The binder, a nanobody, covers a surface of pyridoxal 5'-phosphate synthase where helices and loops flank several strands. Hydrophobic side chains and exposed backbone lie there among arginines and acidic residues.

Target sequence: MARALPDFDPAAAPGTPGALLREWLEAALAAGVADPTAVVLSTVAPDGLPDARVLVLRGVDEEGAEWAFATDSGSPKGRHLAAVPGAAMTAYWPAQGRQIRVRGPVVTAPAERSRADFLGRSPAARIAALIGRQSEPMASPHEWTAEEENVRRTRGEDPRQVPPGHTVHLLRAATVEFWQGSADRRHRRLRYTRADDGWERTELWP

Starting nanobody: EVQLVESGGGVVQPGGSLRLSCVASRIIFFFFNPAWYRQTPGNQRDWLATINIPGEASYADSVKGRFTVSRDNAKNTVYLQMNSLRPEDTALYYCRDDYRFYWGQGTLVTVSS

Predicted starting complex, target first:
């Protein structure tokens, strides 16, 4: 059963997208929204076609200018970003009737940040990534067990091991858009556009 | 800029316990991904523990089983509960925002008889 949708007044919105994101995340937490940092990341493949997958948003600065996510640089999305360094992100919270869209160029974060991101992950996620065979064909489930045992043994010798391809990227937001659904179909849309001295805010037709 | 303030350090006997706190400000709370580090005389800052937003914790082998990291999202605070302390745990303990590379000023823990 859907809850009543939150209200949103673009005229009262804060001057930066980061401040508005903070408000929406606080509301999402209070409402029990599942996985509010799950986003679809869209990249451009070498053939010019878009590609997309869900991943976890790893961080956003206070202003909302830099939106962080991680890849394995050898993965398809890592190769896409190396070739065409731009991306889009979409978050959608159905129970809230809320969507956030971010678009801009992508840069690589300093290596220390990539290392820190990996080491902050769950033990199981770290072990799986350290096997290092993501997206390769697997001949049998037995290969997984053997590789996992090897990684667990090696990790005991170097517990802070990080795969060299683990990379944190920063999407430098050119635009950030907030969308609020409404039962009367008067959906409210607010776009922040990066400017030299801050952000320009524009309410858009639904 | 993110601001991190550690507290709770002090002098304790071997086998004792301390609880360190790190309060963060000026950060979008959902993206605070704290880690605890310590530094002994020399210049090496060793990672100890990290806790993510869902509350999943990871530990260095040297402290696993003795130290527990937790977070209180409402207070924007992360804790390090240190039990069964040993003289080799004597160090300056730091909280760090690992995504934005901000360090706190540190809090001193001394374990001596």
């Amino acid at each position: 059963m859907a809850r009543a949708l939150p209200d949103f007044d673009p005229a009262a919105a804060p001057g930066t997208p980061g401040a508005l994101l903070r408000e929406w995340l606080e509301a999402a937490l209070a409402a029990g929204v599942a996985d509010p940092t799950a986003v679809v990341l869209s990249t451009v493949a070498p053939d010019g076609l878009p590609d997309a997958r869900v991943l976890v948003l790893r961080g956003v600065d206070e202003e909302g200018a830099e939106w962080a996510f991680a890849t394995d640089s050898g993965s398809p999305k890592g190769r896409h970003l190396a070739a065409v360094p731009g991306a889009a992100m979409t978050a959608y919270w159905p129970a809230q009737g809320r969507q956030i869209r971010v678009r801009g160029p992508v840069v690589t974060a300093p290596a220390e940040r990539s290392r820190a991101d990996f080491l902050g992950r769950s033990p199981a996620a770290r072990i799986a990534a350290l096997i290092g065979r993501q997206s390769e064909p697997m001949a049998s489930p037995h290969e997984w067990t053997a590789e996992e045992e090897n990684v667990r043994r090696t990790r005991g010798e170097d517990p802070r091991q990080v795969p060299p391809g683990h990379t944190v990227h920063l999407l430098r937001a050119a635009t950030v858009e907030f969308w609020q659904g409404s039962a009367d179909r008067r959906h409210r849309r607010l776009r922040y556009t990066r400017a030299d001295d801050g952000w320009e805010r524009t309410e858009l037709w639904p | 800029e993110v601001q991190l303030v550690e507290s709770g350090g002090g002098v304790v006997q071997p086998g004792g316990s301390l609880r360190l706190s790190c309060v963060a400000s000026r950060i979008i709370f959902f993206f605070f991904n704290p880690a605890w580090y310590r530094q002994t005389p020399g210049n090496q800052r060793d990672w100890l523990a990290t806790i993510n937003i869902p509350g999943e914790a990871s530990y260095a082998d040297s402290v696993k089983g003795r130290f527990t990291v937790s977070r209180d999202n409402a207070k924007n605070t992360v804790y390090l509960q240190m039990n069964s302390l040993r003289p080799e745990d004597t160090a300056l303990y730091y909280c760090r925002d690992d995504y934005r590379f901000y360090w706190g000023q540190g809090t001193l823990v001394t374990v001596s008889s």

All structures and outcomes here come from computation, and none from experiment. Residues are numbered sequentially along each chain, without an antibody numbering scheme. Mutations are always in the binder, and each variant is compared with the incumbent, the best design so far. The first incumbent is the starting nanobody, which has no reliably predicted pose.

## Variant 1

F30R/E56D, in CDR1 and CDR2, ranks worse than the start. It swaps an aromatic ring for a positive charge and shortens an acidic side chain. Neither design docks convincingly, so contacts cannot explain the difference.

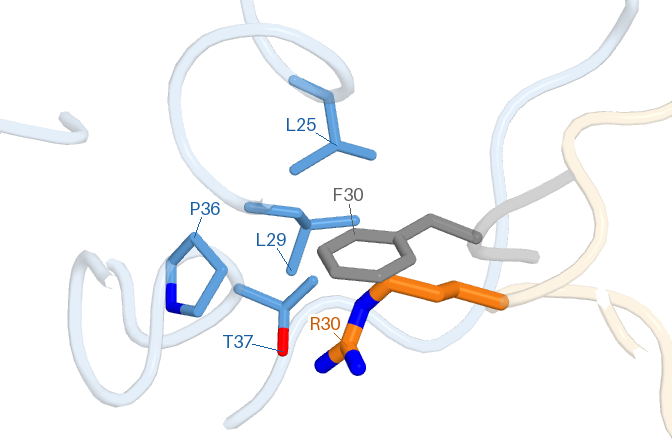
Binder F30R near target L25, L29, P36 and T37, with the old side chain gray, the new one orange and target residues blue. The close-ups each come from a single predicted structure, whose polar contacts are dashed; the text goes by what most predictions agree on, which may be fewer bonds.

## Variant 2

R96K/Y99W, in CDR3, scores about level with the start. The mutations conserve a positive charge and an aromatic ring. The pose remains uncertain, and the start stays the incumbent.

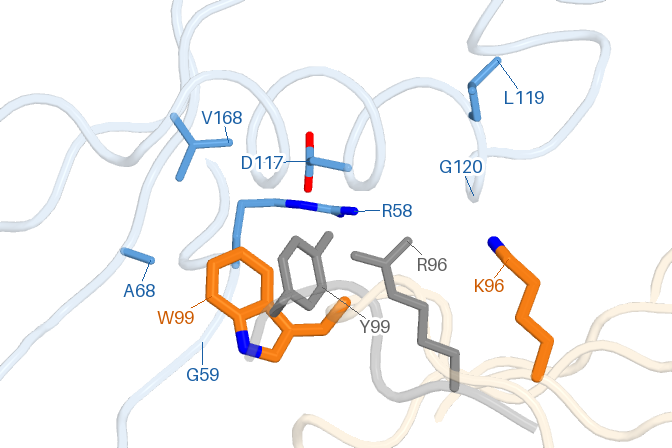
Binder R96K/Y99W with target R58, G59, A68, D117, L119, G120 and V168.

## Variant 3

The CDR1 pair R26Y/F30H is predicted to be harmful. Position 26 loses its charge and position 30 takes a smaller, more polar ring, but there is no dependable pose in which to judge either.

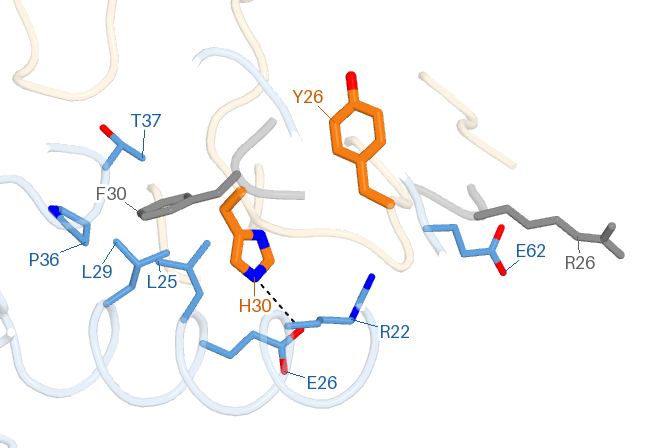
Binder R26Y/F30H with target R22, L25, E26, L29, P36, T37 and E62.

## Variant 4

Y99D/R100S, in CDR3, is computed to be roughly neutral. Binder D99 grazes target R58 and D117, and binder S100 brushes target A116. These short polar side chains offer little surface to bury, and the pair is not kept.

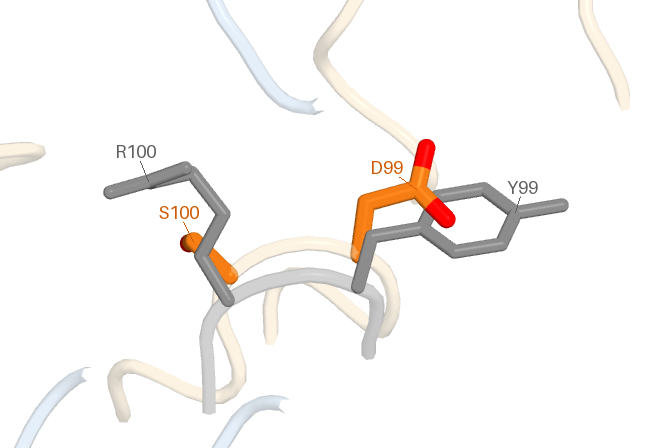
Binder Y99D/R100S, with the old binder laid onto the new pose and no target residue close enough to draw.

## Variant 5

F31L/Y99F, in CDR1 and CDR3, scores below the start. One position loses its ring and the other only a hydroxyl. With the placement still unresolved, the cause is unclear.

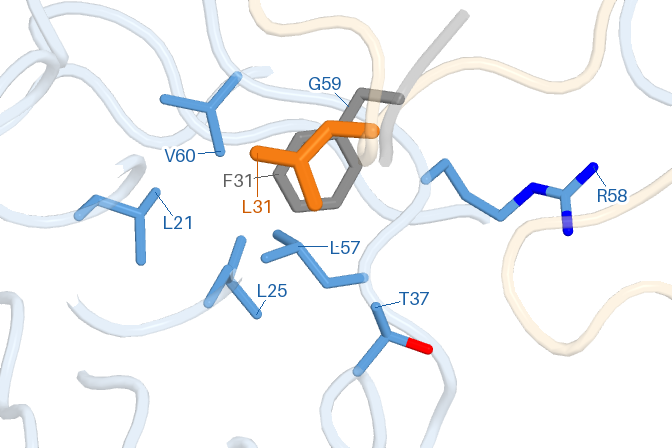
Binder F31L with target L21, L25, T37, L57, R58, G59 and V60.

## Variant 6

F30R/F31I is computed to be unfavorable. Neighboring CDR1 rings give way to a charged chain and a branched aliphatic one, and again there are no trustworthy contacts to compare.

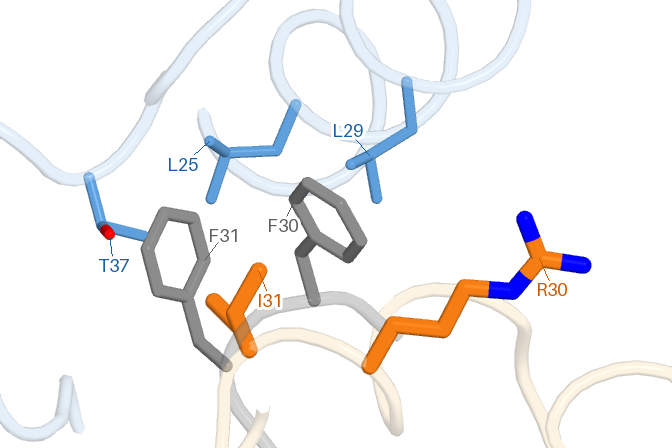
Binder F30R/F31I with target L25, L29 and T37, the old binder laid onto the new pose.

## Variant 7

With F31R/D98R, the design ranks worse. Arginines in CDR1 and CDR3 make the binder more positive without settling it on the target, so the start remains the incumbent.

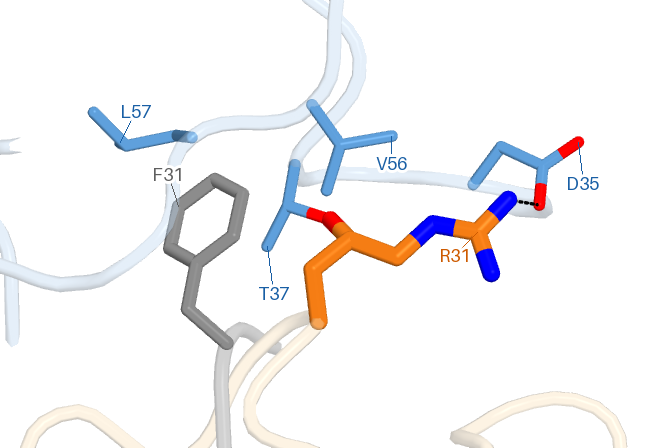
Binder F31R with target D35, T37, V56 and L57, the old binder laid onto the new pose.

## Variant 8

I27L/S58W, in CDR1 and CDR2, scores above the start and becomes the incumbent. A defined pose now appears. Binder L27 forms a backbone hydrogen bond with target R22, while binder W58 lies against target G120, R121, S122 and P123. A broad indole can cover backbone and proline surface that serine cannot, which may help fix the pose, although the two mutations are not tested separately.

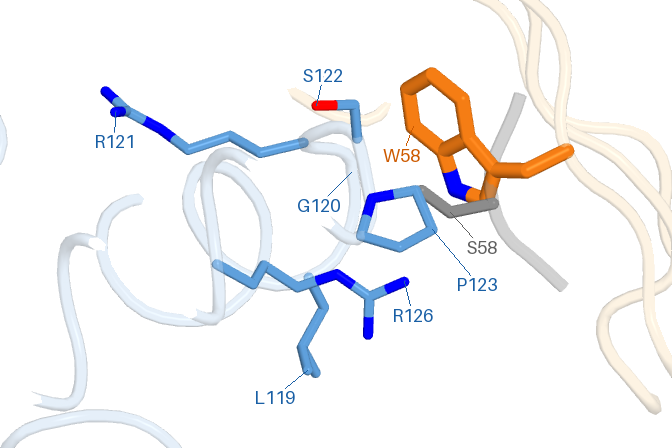
Binder S58W with target L119, G120, R121, S122, P123 and R126.

## Variant 9

R26I/F30W, both in CDR1, is predicted to be harmful. Binder position 26 exchanges a faint contact with target E62 for packing against target R22 and E26. Binder F30 rests on target L25, L29, P36 and T37, whereas tryptophan there loses T37. Binder I28 also leaves target G18. The larger ring may fit this mostly hydrophobic patch less well, though R26I could share the blame.

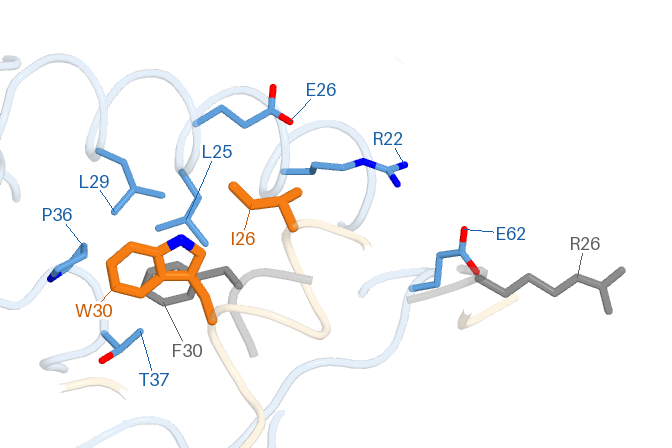
Binder R26I/F30W with target R22, L25, E26, L29, P36, T37 and E62.

## Variant 10

I53R/F101G, in CDR2 and CDR3, ranks better and is carried forward. Binder I53 has no consistent partner, and its replacement only skims target L29. Glycine at binder position 101 gives up the phenylalanine's packing against target E112, R113 and A116. These contacts do not account for the gain, although glycine might let CDR3 settle differently.

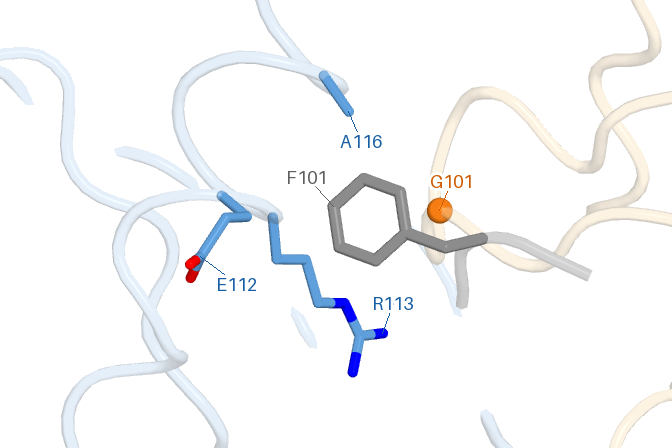
Binder F101G with target E112, R113 and A116.

## Variant 11

F30R/F31I/W58S/Y99F, spanning all three CDRs, scores far below the incumbent. The defined pose disappears. In the incumbent, binder F30 covers the patch around target L25 and L29, and binder F31 nestles against target L25, T37, L57, R58, G59 and V60. Binder W58 covers target G120 to P123, and binder Y99 meets target R58 and D117. Removing so much aromatic surface at once plausibly explains the loss, but singles out no position.

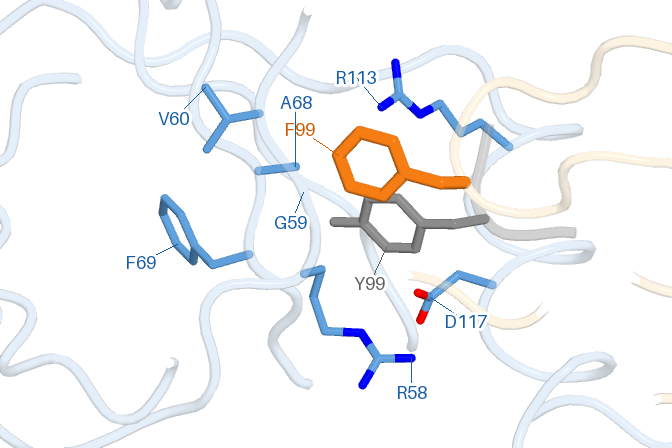
Binder Y99F with target R58, G59, V60, A68, F69, R113 and D117, the variant laid onto the earlier design's pose.

## Variant 12

N33M/R100W, in CDR1 and CDR3, is computed to be favorable, giving a new incumbent. Binder position 33 trades a hydrogen bond to the target G120 backbone for packing on target L119 and G120. Binder R100 only brushes target D61 and R113, but W100 spreads across target G59, V60, D61, E66, A68, R113 and L170. A flat ring probably suits this stretch of strand better than a flexible cation beside target R113, though M33 may contribute too.

Elsewhere, binder V2 reaches target E62, binder E56 meets target P123, and binder N52 hydrogen-bonds to the target L119 backbone. Binder I28, F30 and W58 lose touch with target G18, P36 and R121, respectively.

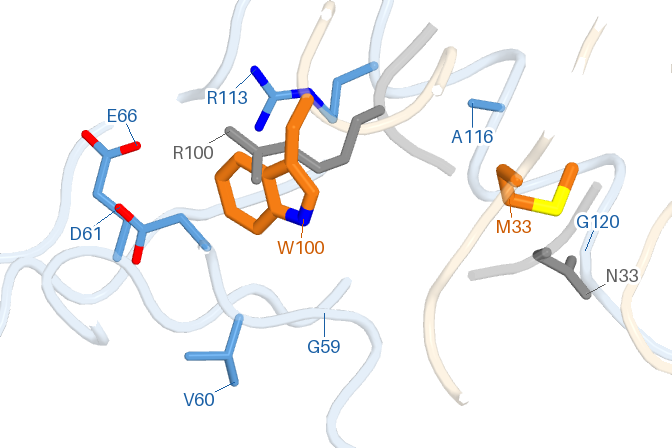
Binder N33M/R100W with target G59, V60, D61, E66, R113, A116 and G120.

## Variant 13

F30R/Y99F, in CDR1 and CDR3, ranks worse. The binder adopts a different pose, with its R30 against target E26 instead of L25, L29 and T37. The incumbent's Y99 packs among target R58, A68, R113, A116 and D117, hydrogen-bonding to D117 and, through backbone, to R113. Binder F99 instead occupies the site around target L25, T37 and L57 to V60 that binder F31 held, making a backbone-to-backbone hydrogen bond with V60. That another phenylalanine lands here suggests the site suits this ring.

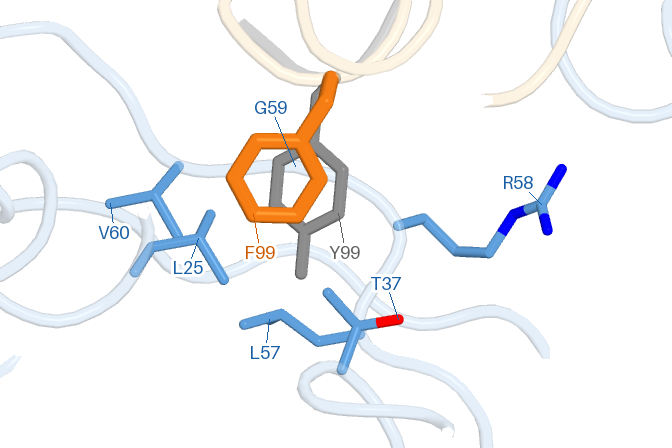
Binder Y99F with target L25, T37, L57, R58, G59 and V60, the old binder laid onto the new pose.

## Variant 14

M33N/E56D/W58N/Y99F, across the three CDRs, is predicted to be helpful and becomes the incumbent. Binder position 33 returns to asparagine and only grazes target G120. In CDR2, D56 loses the glutamate's salt bridge to target R126 but packs on target S122 as well as P123. Binder N58 hydrogen-bonds to R126, replacing the tryptophan's packing on target L119, R126 and P159.

Binder F99 stays in the tyrosine's site, losing target R58 and the hydrogen bond to D117 while gaining target V168. Binder F30 regains target P36, binder N52 moves its hydrogen bond to the target G120 backbone, and binder W100 loses target L170.

No single mutation can be credited. Still, M33, W58 and the hydroxyl at position 99 are all dispensable in this combination, which hints that F30R drove the decline in variant 13.

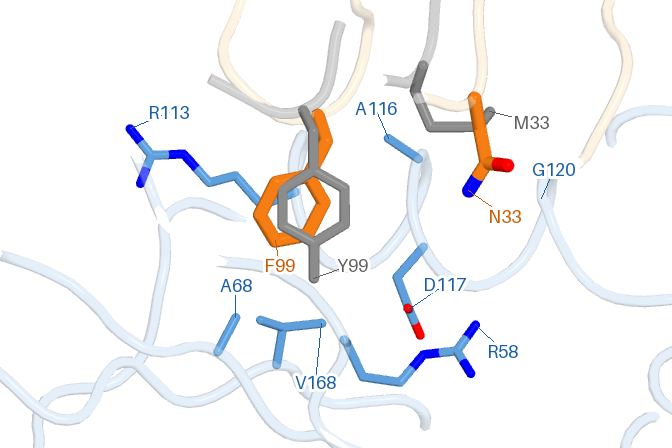
Binder M33N/Y99F with target R58, A68, R113, A116, D117, G120 and V168.

## Variant 15

F31I/D98L, in CDR1 and CDR3, scores far below the incumbent. No reliable pose survives. Binder D98 only skims target A116, while binder F31 fills the site between target L25, T37 and L57 to V60. Losing that ring is the likelier cause, though D98 could help shape CDR3.

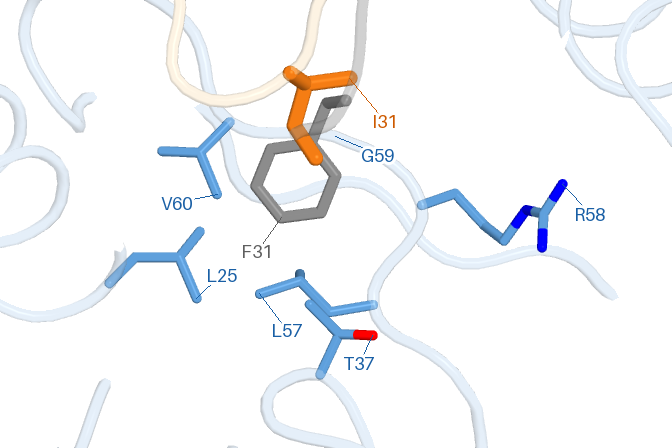
Binder F31I with target L25, T37, L57, R58, G59 and V60, the variant laid onto the earlier design's pose.

## Variant 16

The CDR1 pair F30R/F31I, now applied to this incumbent, is computed to be strongly unfavorable. The pose shifts. Binder R30 finds no stable partner, and binder I31 reaches just target L25 and L29, away from the strand. Binder L27 picks up target E26, L29 and A30, but binder I28 loses target L21 and V60, and binder V2 loses target E62. Without its rings, CDR1 seems to slide along the helix.

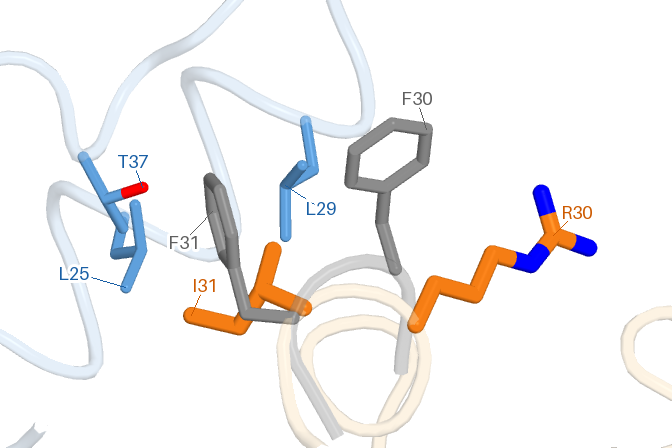
Binder F30R/F31I beside target L25, L29 and T37, the old binder laid onto the new pose.

## Variant 17

F31L/D98S, in CDR1 and CDR3, ranks far worse. Binder S98 grazes target A116 just as aspartate does. Binder L31 keeps target G59 and V60 but loses L25, T37, L57 and R58. New contacts of binder F99 with target G59 and binder W100 with target L170 do not compensate. Leucine is hydrophobic, yet apparently too short to span the site.

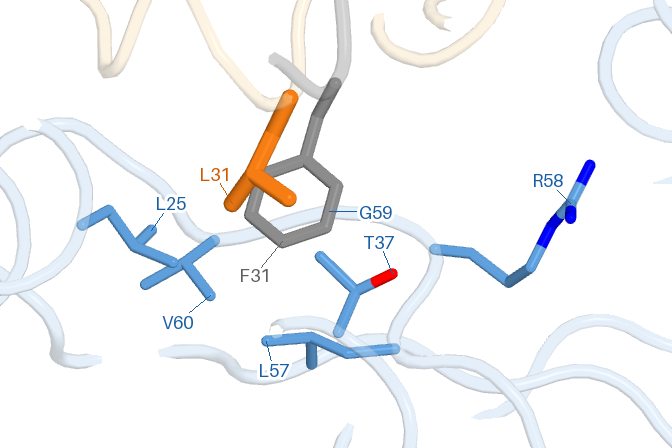
Binder F31L with target L25, T37, L57, R58, G59 and V60.

## Variant 18

F30L/F31Y, in CDR1, is predicted to be very harmful. In the different pose that results, binder L30 has no lasting contact and binder Y31 touches only target L29. The added hydroxyl may not fit the phenylalanine's site, or leucine may hold the neighboring patch too loosely. This pair cannot distinguish the two.

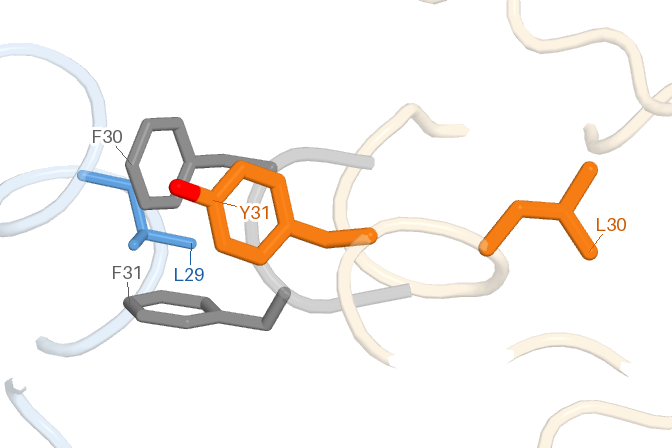
Binder F30L/F31Y with target L29, the old binder laid onto the new pose.

## What the target favors

Variant 14 is the best design overall. It ranks far better than the start, has a confidently predicted interface, and carries I27L/I53R/E56D/S58N/Y99F/R100W/F101G.

Final nanobody: EVQLVESGGGVVQPGGSLRLSCVASRLIFFFFNPAWYRQTPGNQRDWLATINRPGDANYADSVKGRFTVSRDNAKNTVYLQMNSLRPEDTALYYCRDDFWGYWGQGTLVTVSS

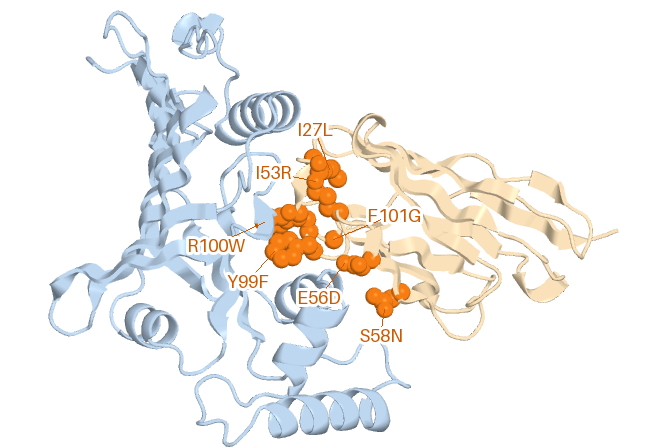
The final complex, with the target pale blue, the binder pale orange and side chains that differ from the start as orange spheres.

The predictions favor an interface carried by aromatic rings in CDR1 and CDR3. Binder F31 bridges target L25, T37 and the L57 to V60 segment, while binder F30 covers target L25, L29, P36 and T37. Binder I28 adds aliphatic packing on target L21, R22 and V60. In CDR3, phenylalanine or tyrosine at 99 fits among target A68, R113, A116 and D117. Tryptophan at 100 covers target G59 to D61, E66 and R113, and position 101 can be glycine.

Around the target's G120 to R126 stretch, the predictions favor small polar side chains in CDR2, with binder N52 and N58 making hydrogen bonds and D56 lying against target S122 and P123. In the framework, binder V2 and W47 meet target E62 and R160.

Above all, the predictions argue against replacing binder F30 or F31. Although neither is mutated alone, every variant that alters either ranks worse, whether the replacement is charged, aliphatic or another aromatic.